# Antibody Fv variants against a bacterial DUF190 domain-containing protein

Target, the DUF190 domain-containing protein: MLKESESLLLRIFIGESDKYQGNNLYKYLVEYLRKNHFAGVTVLRGITGFGKASKIRSSDLLEISSDLPVVIEVADTIEKIEELKKVFNKTDILGSALITEEKIKILRYGTE

Starting Fv: VH: EVQLVQSGAEVKKPGESLKISCKGSGYDFLLNSIGWVRQMPGKGLEWMGLIDLMIGRAEYSPSFQGQVTISADKSITTAYLQWSSLKASDTAMYYCARMPFRRRRDLDSWGQGTLVTVSS VL: DIVMTQTPLSSPVTLGQPASISCRSSQSLLELNGKTYLSWLQQRPGQPPRLLIYEASNRASGVPDRFSGSGAGTDFTLKISRVEAEDVGVYYCMQTVEKPYTFGGGTKVEIK

Predicted starting complex, target first:
Amino acid sequence: MLKESESLLLRIFIGESDKYQGNNLYKYLVEYLRKNHFAGVTVLRGITGFGKASKIRSSDLLEISSDLPVVIEVADTIEKIEELKKVFNKTDILGSALITEEKIKILRYGTE
Amino acid sequence: EVQLVQSGAEVKKPGESLKISCKGSGYDFLLNSIGWVRQMPGKGLEWMGLIDLMIGRAEYSPSFQGQVTISADKSITTAYLQWSSLKASDTAMYYCARMPFRRRRDLDSWGQGTLVTVSS
Amino acid sequence: DIVMTQTPLSSPVTLGQPASISCRSSQSLLELNGKTYLSWLQQRPGQPPRLLIYEASNRASGVPDRFSGSGAGTDFTLKISRVEAEDVGVYYCMQTVEKPYTFGGGTKVEIK
């Protein structure tokens, strides 16, 4: 049987090589979300894009490591997403990164 | 106010185990890292490693990898540094220090230090 | 590892006179985000270290304005414009660009 719950989708737009406290930022966020029992996270790698500073991020960069745009998608209960937003406010972990939030329904098949 | 209070001085023999503590207060303990710094008698400061309290992951300087364990108990806002088997060369002052999860990367608050003496 | 080299090892000064401490790193401490992750610490006799300067030139809260930091790239300087009795101690530079974080060997400031 299909179960529905009202939830939020958060999308976080950063660079693939962005860092926080010396750690790769997208990997750090994935680890944080896992360790703090969020339902799941997906990191999507973009081919090209730019953010607030108008810095182009592209696979055409001639750096040692690629600096592609990435989008982190987190879908969870309203409570969990609000908790995450408070952490972002207190820690400045995202800086000026674009974050979008959407109301969604989470659908699960089976029991709970 | 931010405070880091460390456990008291220790006198131990080689081969004994030891766990020293660093209790944080006056800030959100889980939104910070706690670093550990060694100062051998009459010597400078050495970075040992830290524990990232947002993810519960310890990281070590290569010189200390496998030599100590860094851990924390979030329920009592306390970080730990421990040895399974002390050596005489572990005699030193040990400091804990806070690295806030901000864009700055600095050790803005320090514990008072724990003197560890290891002698036969 | 980034090697941090401080000079002089000892700096005896007359009260009221300036002191200057140098720190050199084995590689640039400037990150792509435009920040330079170099800190200065003060350790008074019998006390724990205290943060004086962060990001090469910014004074930490409560630090007197007689302390100033300058420098870029690999060469950094801490200046005390007029040394007071309470400034006696050992001063350390520290880099937080890449792990493991490393300290300079220290510079002892003492009154002549």

The site combines a helical surface, including Tyr28, Glu31, Tyr32, Lys90 and Thr91, with loop residues Lys19 to Asn23, Asp92 and Ile93. In the starting model, CDR-H1 lies against Lys90, CDR-H2 covers Tyr28 and Tyr32, and CDR-H3 reaches both loops.

Antibody residues carry H: or L: for the heavy or light chain, numbered sequentially along each, while target residues have no prefix. Every gain, loss and tie described here, like every structure, is computed rather than measured. Each candidate is built on the running best, initially the starting Fv.

1. H:L31N + H:I55L + H:R57K changes a leucine resting on Val87, Lys90 and Thr91, an isoleucine against Tyr28, Glu31 and Tyr32, and an arginine bonded to Asn23 and Glu31. The candidate scores far below the start. No reliable pose emerges, so lost hydrophobic packing is only a plausible cause.

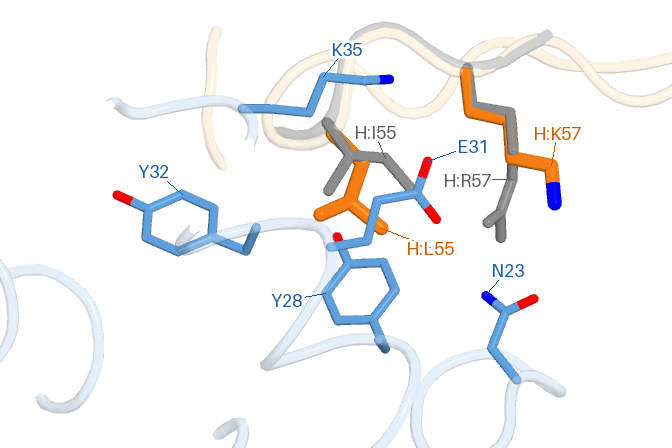
H:I55L + H:R57K overlaid on the earlier pose near Asn23, Tyr28, Glu31 and Tyr32, with old side chains gray, new ones orange and target residues blue. Only one of the repeated predictions is pictured each time, with dashes for its possible hydrogen bonds; only those that persist from model to model count as bonds in the text.

2. H:R103Y replaces the CDR-H3 arginine that lies against Asp92 and forms a salt bridge with it. This scores below the start. The binding mode is uncertain, but a neutral tyrosine cannot keep the charge pair, which may be the cost here.

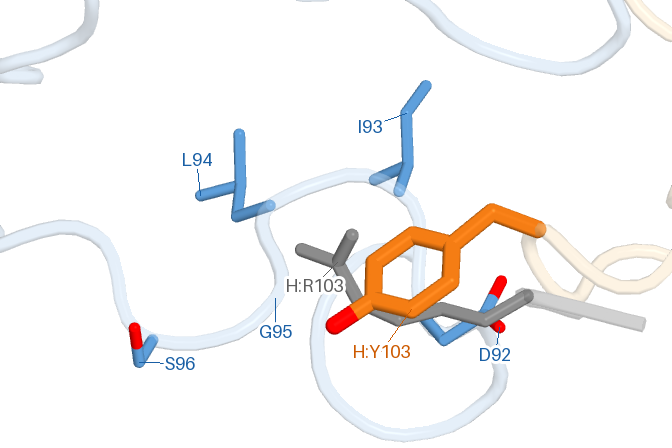
H:R103Y beside Asp92, Ile93 and Gly95.

3. H:L31F + H:D52N + H:R104Y alters the leucine on Val87, Lys90 and Thr91, the aspartate hydrogen-bonded to Tyr28, and an arginine grazing Gln21. The result scores far below the start and cannot be placed with confidence. Crowding by phenylalanine or a poorer hydrogen bond from asparagine could each contribute.

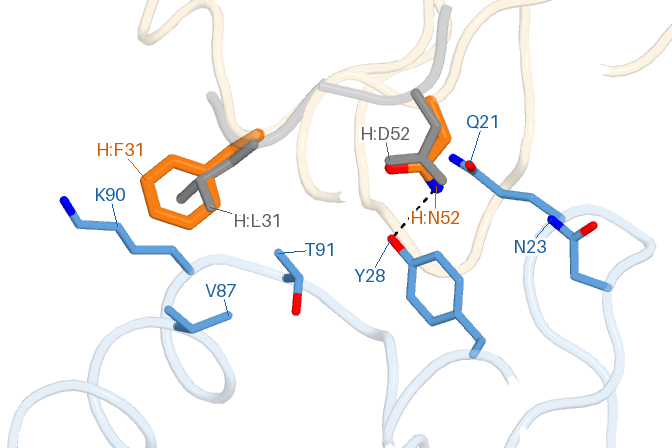
H:L31F + H:D52N with Tyr28, Val87, Lys90 and Thr91.

4. H:D28Y + H:R57T + H:E59Q neutralizes the aspartate paired with Lys90, the arginine paired with Glu31, and a glutamate just reaching Asn23. It scores below the start. There is no dependable structure, though losing the salt bridges is a reasonable explanation.

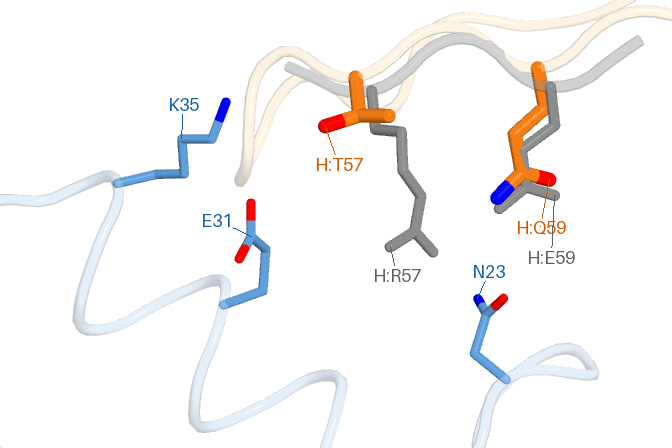
H:R57T + H:E59Q near Asn23, Glu31 and Lys35.

5. H:F101P puts proline in place of a CDR-H3 phenylalanine nestled against Tyr20, Gln21 and Thr91. The candidate scores far above the start and becomes the running best. Proline keeps the backbone hydrogen bond to Tyr20 and the Thr91 contact, and a main-chain hydrogen bond with Asp92 appears. Its ring restricts the backbone, probably favoring a loop shape worth more than the aromatic packing given up.

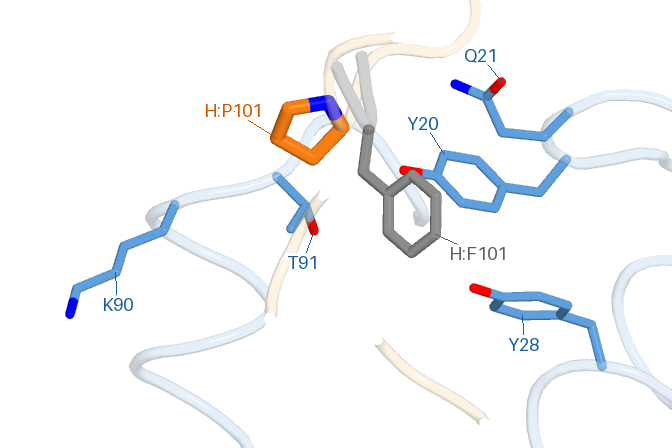
H:F101P among Tyr20, Gln21 and Thr91.

6. H:R103Y is now made in the proline-containing loop, where the arginine touches Asp92 and Gly95 and hydrogen-bonds to the backbone of Asp92 and Ile93. It scores far below the running best. Tyrosine holds only Asp92, through packing and a backbone hydrogen bond, suggesting that this version of the loop cannot bring the ring to Ile93.

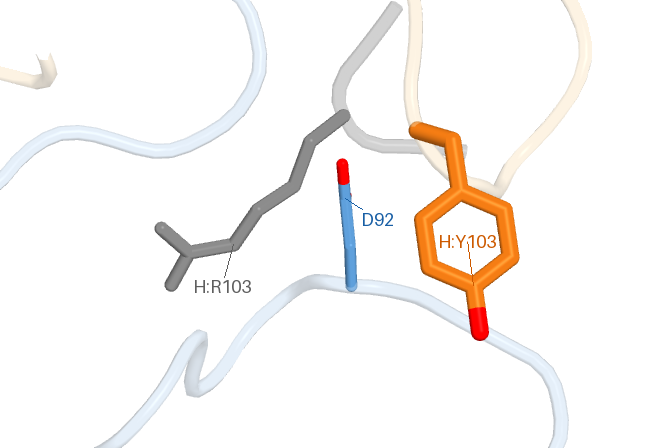
H:R103Y at Asp92, with the old binder overlaid on the new pose.

7. H:P101E exchanges the proline, with its Thr91 contact and backbone links to Tyr20 and Asp92, for glutamate. This candidate scores below the running best. Glutamate merely brushes Lys90 and Thr91, and H:Arg102 loses its backbone bond to Gln21, although H:Arg103 gains a bond to the Lys19 backbone. A less constrained loop seems to settle differently.

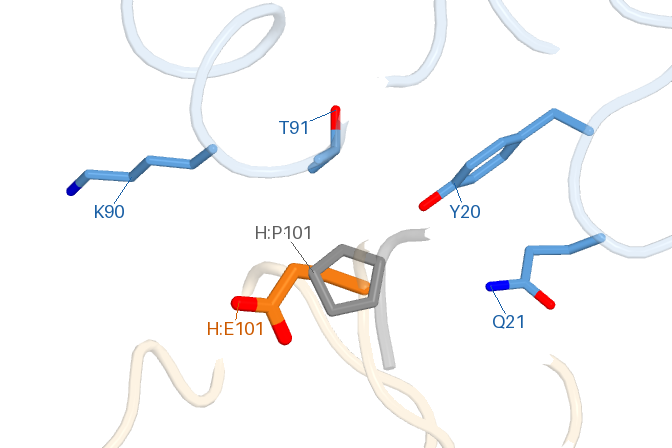
H:P101E with Tyr20, Gln21, Lys90 and Thr91.

8. H:I55L + H:P101T + H:R103I changes the isoleucine on Tyr28 and Tyr32, the proline on Thr91, and the arginine bonded to Asp92 and Ile93. Together they score far below the running best, with no trustworthy pose. Both CDR-H2 packing and CDR-H3 shape may suffer, but the effects cannot be separated.

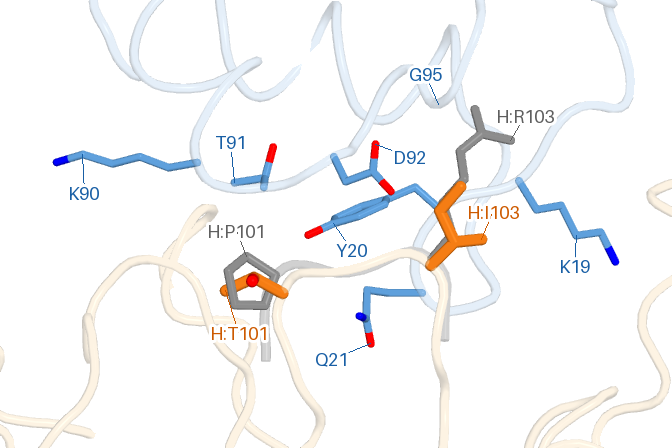
H:P101T + H:R103I near Tyr20, Thr91 and Asp92.

9. H:I55H + H:R57S + H:P100W replaces that same isoleucine, the arginine paired with Glu31, and a proline whose backbone bonds to Gln21. The combination scores far below the running best. Its placement is unresolved; a polar histidine on the tyrosine patch and a bulky tryptophan in the loop are both possible liabilities.

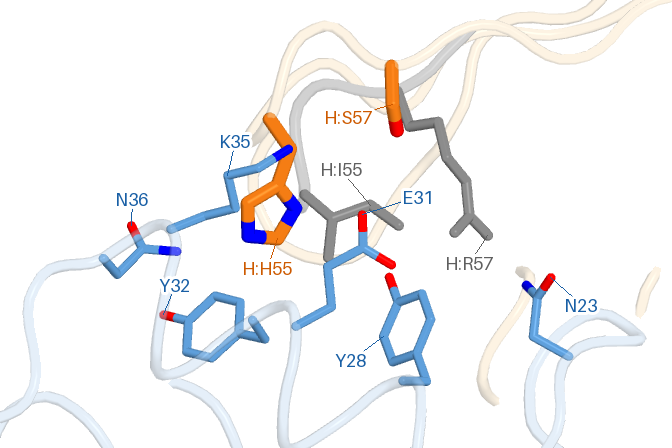
H:I55H + H:R57S overlaid on the earlier pose, by Tyr28, Glu31 and Tyr32.

10. H:P101N substitutes asparagine for the proline that meets Tyr20, Thr91 and Asp92. It scores below the running best. The backbone bond to Tyr20 survives and H:Arg57 gains packing against Glu31, but the Thr91 and Asp92 contacts go. As with glutamate, proline's constraint is probably what is missed.

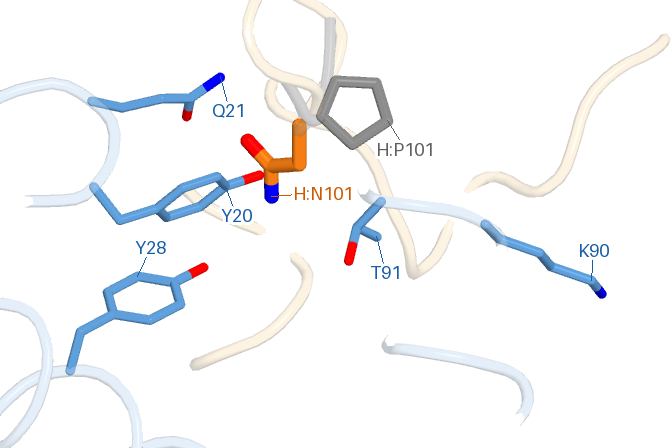
H:P101N beside Tyr20, Gln21 and Thr91.

11. H:M54F changes the CDR-H2 methionine that lies on Tyr28 and Tyr32 and bonds through its backbone to Asn36. Phenylalanine scores far below the running best. No reliable pose shows why, but a flexible side chain may fit against these tyrosines where a rigid ring cannot.

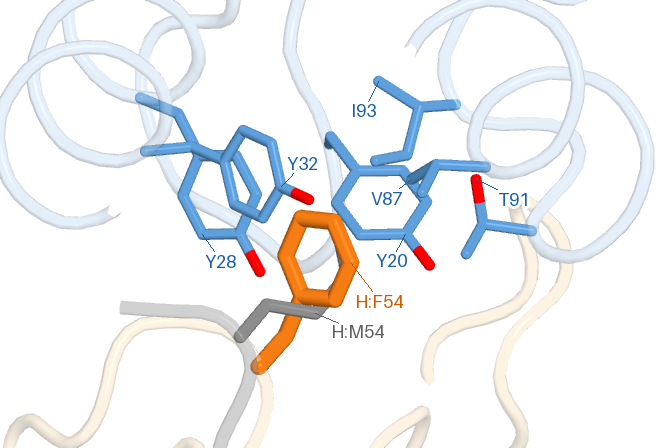
H:M54F with Tyr28, Tyr32, Val87 and Thr91.

12. H:I55A shortens the neighboring isoleucine, which covers Tyr28, Glu31 and Tyr32 and makes a backbone bond to Lys35. The candidate scores far below the running best and has no well-defined pose. A methyl group presumably buries too little of this helix.

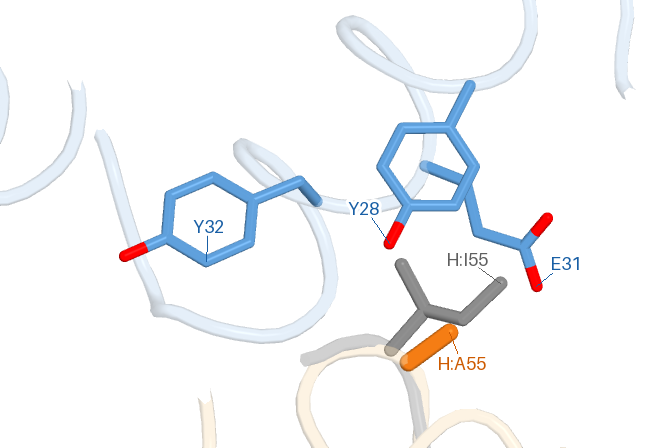
H:I55A overlaid on the earlier pose, facing Tyr28, Glu31 and Tyr32.

13. L:E31D takes a methylene from the CDR-L1 glutamate that forms a salt bridge with Lys19. This scores below the running best. Aspartate makes no lasting target contact, although H:Arg103 picks up the Lys19 backbone. With the charge unchanged, insufficient reach is the likely reason.

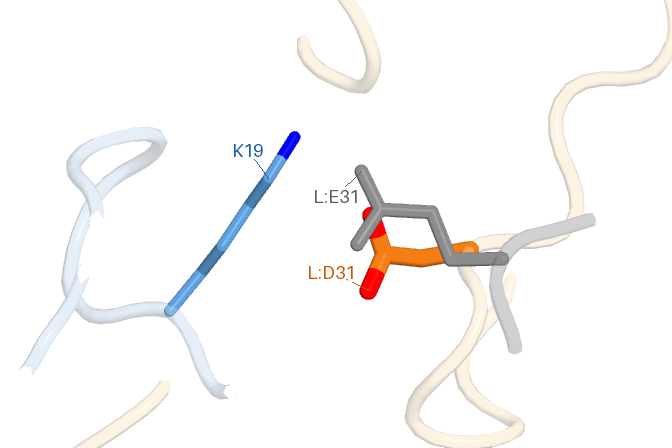
L:E31D and Lys19.

14. H:R102G removes a side chain that leans on Asp92, at a position whose backbone bonds to Gln21. Scoring above the running best, it is carried forward with H:F101P. Glycine keeps the Gln21 bond and adds backbone bonds to Tyr20 and the main chain of Thr91. Its small size and torsional freedom probably let the loop sit closer.

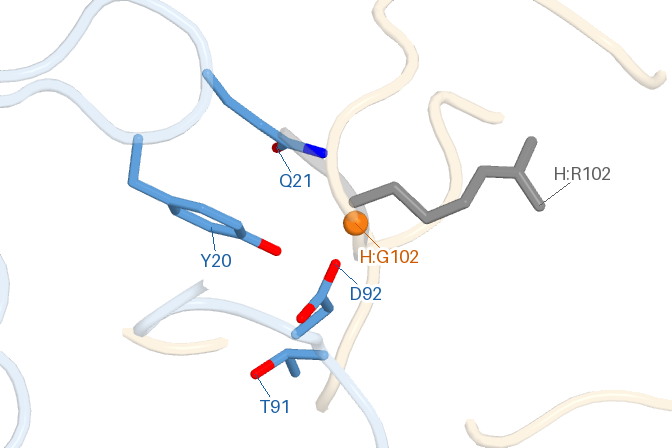
H:R102G among Tyr20, Gln21, Thr91 and Asp92.

15. L:Y101R swaps a CDR-L3 tyrosine in glancing contact with Gln21 for arginine. It scores about level with the running best and is not kept. Arginine also only skims Gln21, so the position appears peripheral.

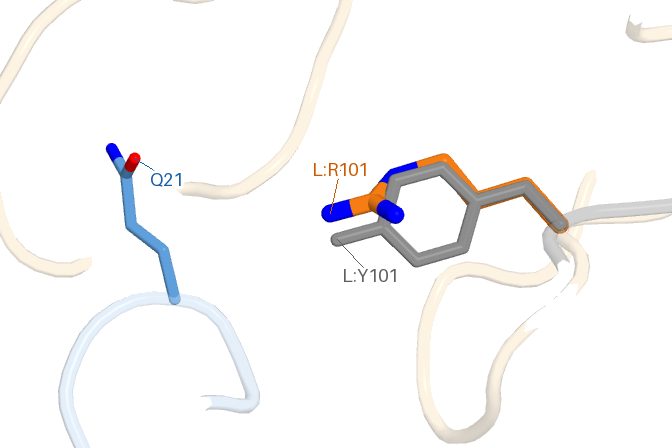
L:Y101R next to Gln21.

16. H:G56D + H:M99I + H:R103Y changes a glycine with no stable contact, a methionine grazing Gln21, and the arginine now bonded to the backbone of Lys19, Asp92 and Ile93. The candidate scores above the running best and replaces it. H:Tyr103 packs against Tyr20 and Ile93 and hydrogen-bonds to the Ile93 backbone. H:Asp56 and H:Ile99 only brush Lys35 and Gln21, respectively, and H:Arg57 loses its salt bridge to Glu31. Perhaps H:Gly102 lets the tyrosine find a seat unavailable in candidates 2 and 6, but the gain cannot be assigned to any one substitution.

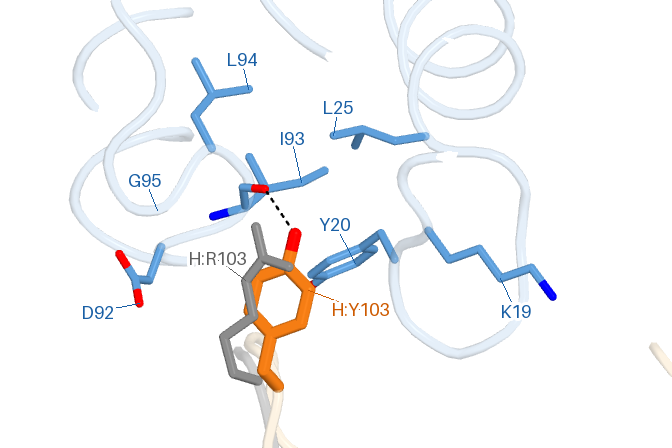
H:R103Y with Lys19, Tyr20, Asp92 and Ile93.

17. H:D28E lengthens the CDR-H1 aspartate paired with Lys90. The candidate scores roughly even with the running best, so aspartate stays. Glutamate preserves the salt bridge and adds packing against Lys90, suggesting that charge matters more than length here.

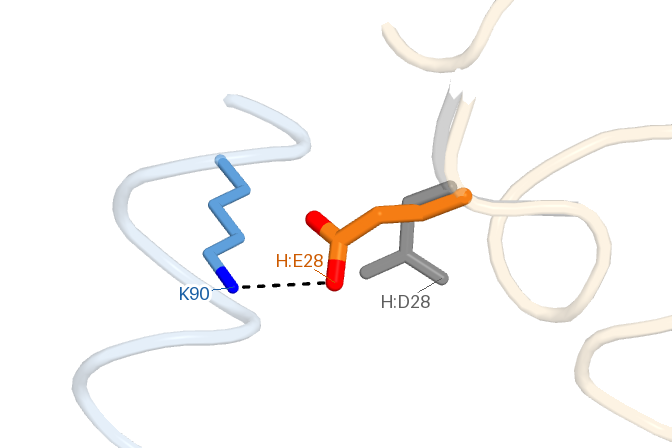
H:D28E and Lys90.

The best design of the series is candidate 16, which carries H:G56D + H:M99I + H:F101P + H:R102G + H:R103Y. It scores far above the start, and its interface is predicted with confidence.

Final Fv: VH: EVQLVQSGAEVKKPGESLKISCKGSGYDFLLNSIGWVRQMPGKGLEWMGLIDLMIDRAEYSPSFQGQVTISADKSITTAYLQWSSLKASDTAMYYCARIPPGYRRDLDSWGQGTLVTVSS VL: DIVMTQTPLSSPVTLGQPASISCRSSQSLLELNGKTYLSWLQQRPGQPPRLLIYEASNRASGVPDRFSGSGAGTDFTLKISRVEAEDVGVYYCMQTVEKPYTFGGGTKVEIK

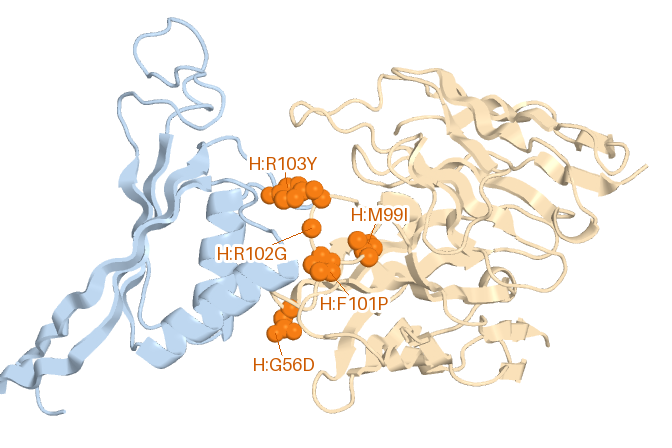
The final complex, with the target pale blue, the Fv pale orange and side chains that differ from the start as orange spheres.

On the target's helices, the predictions favor aliphatic side chains: H:Met54 and H:Ile55 on Tyr28 and Tyr32, and H:Leu31 on Val87, Lys90 and Thr91. Around them, H:Asp52 bonds to Tyr28, H:Arg57 bonds to Asn23, and either acid at H:28 pairs with Lys90. The case for H:Leu31, H:Asp52 and H:Arg57 is less certain, since they change only in combinations.

Against the target's loops, the predictions favor a CDR-H3 that hydrogen-bonds through its backbone, with constrained H:Pro100 and H:Pro101 followed by small H:Gly102. Tyrosine at H:103 covers Tyr20 and Ile93, but scores above arginine only alongside H:Gly102, H:Asp56 and H:Ile99. The substitutions to avoid, on these predictions, are phenylalanine at H:54, alanine at H:55, the shorter acid at L:31, and any tested alternative to proline at H:101.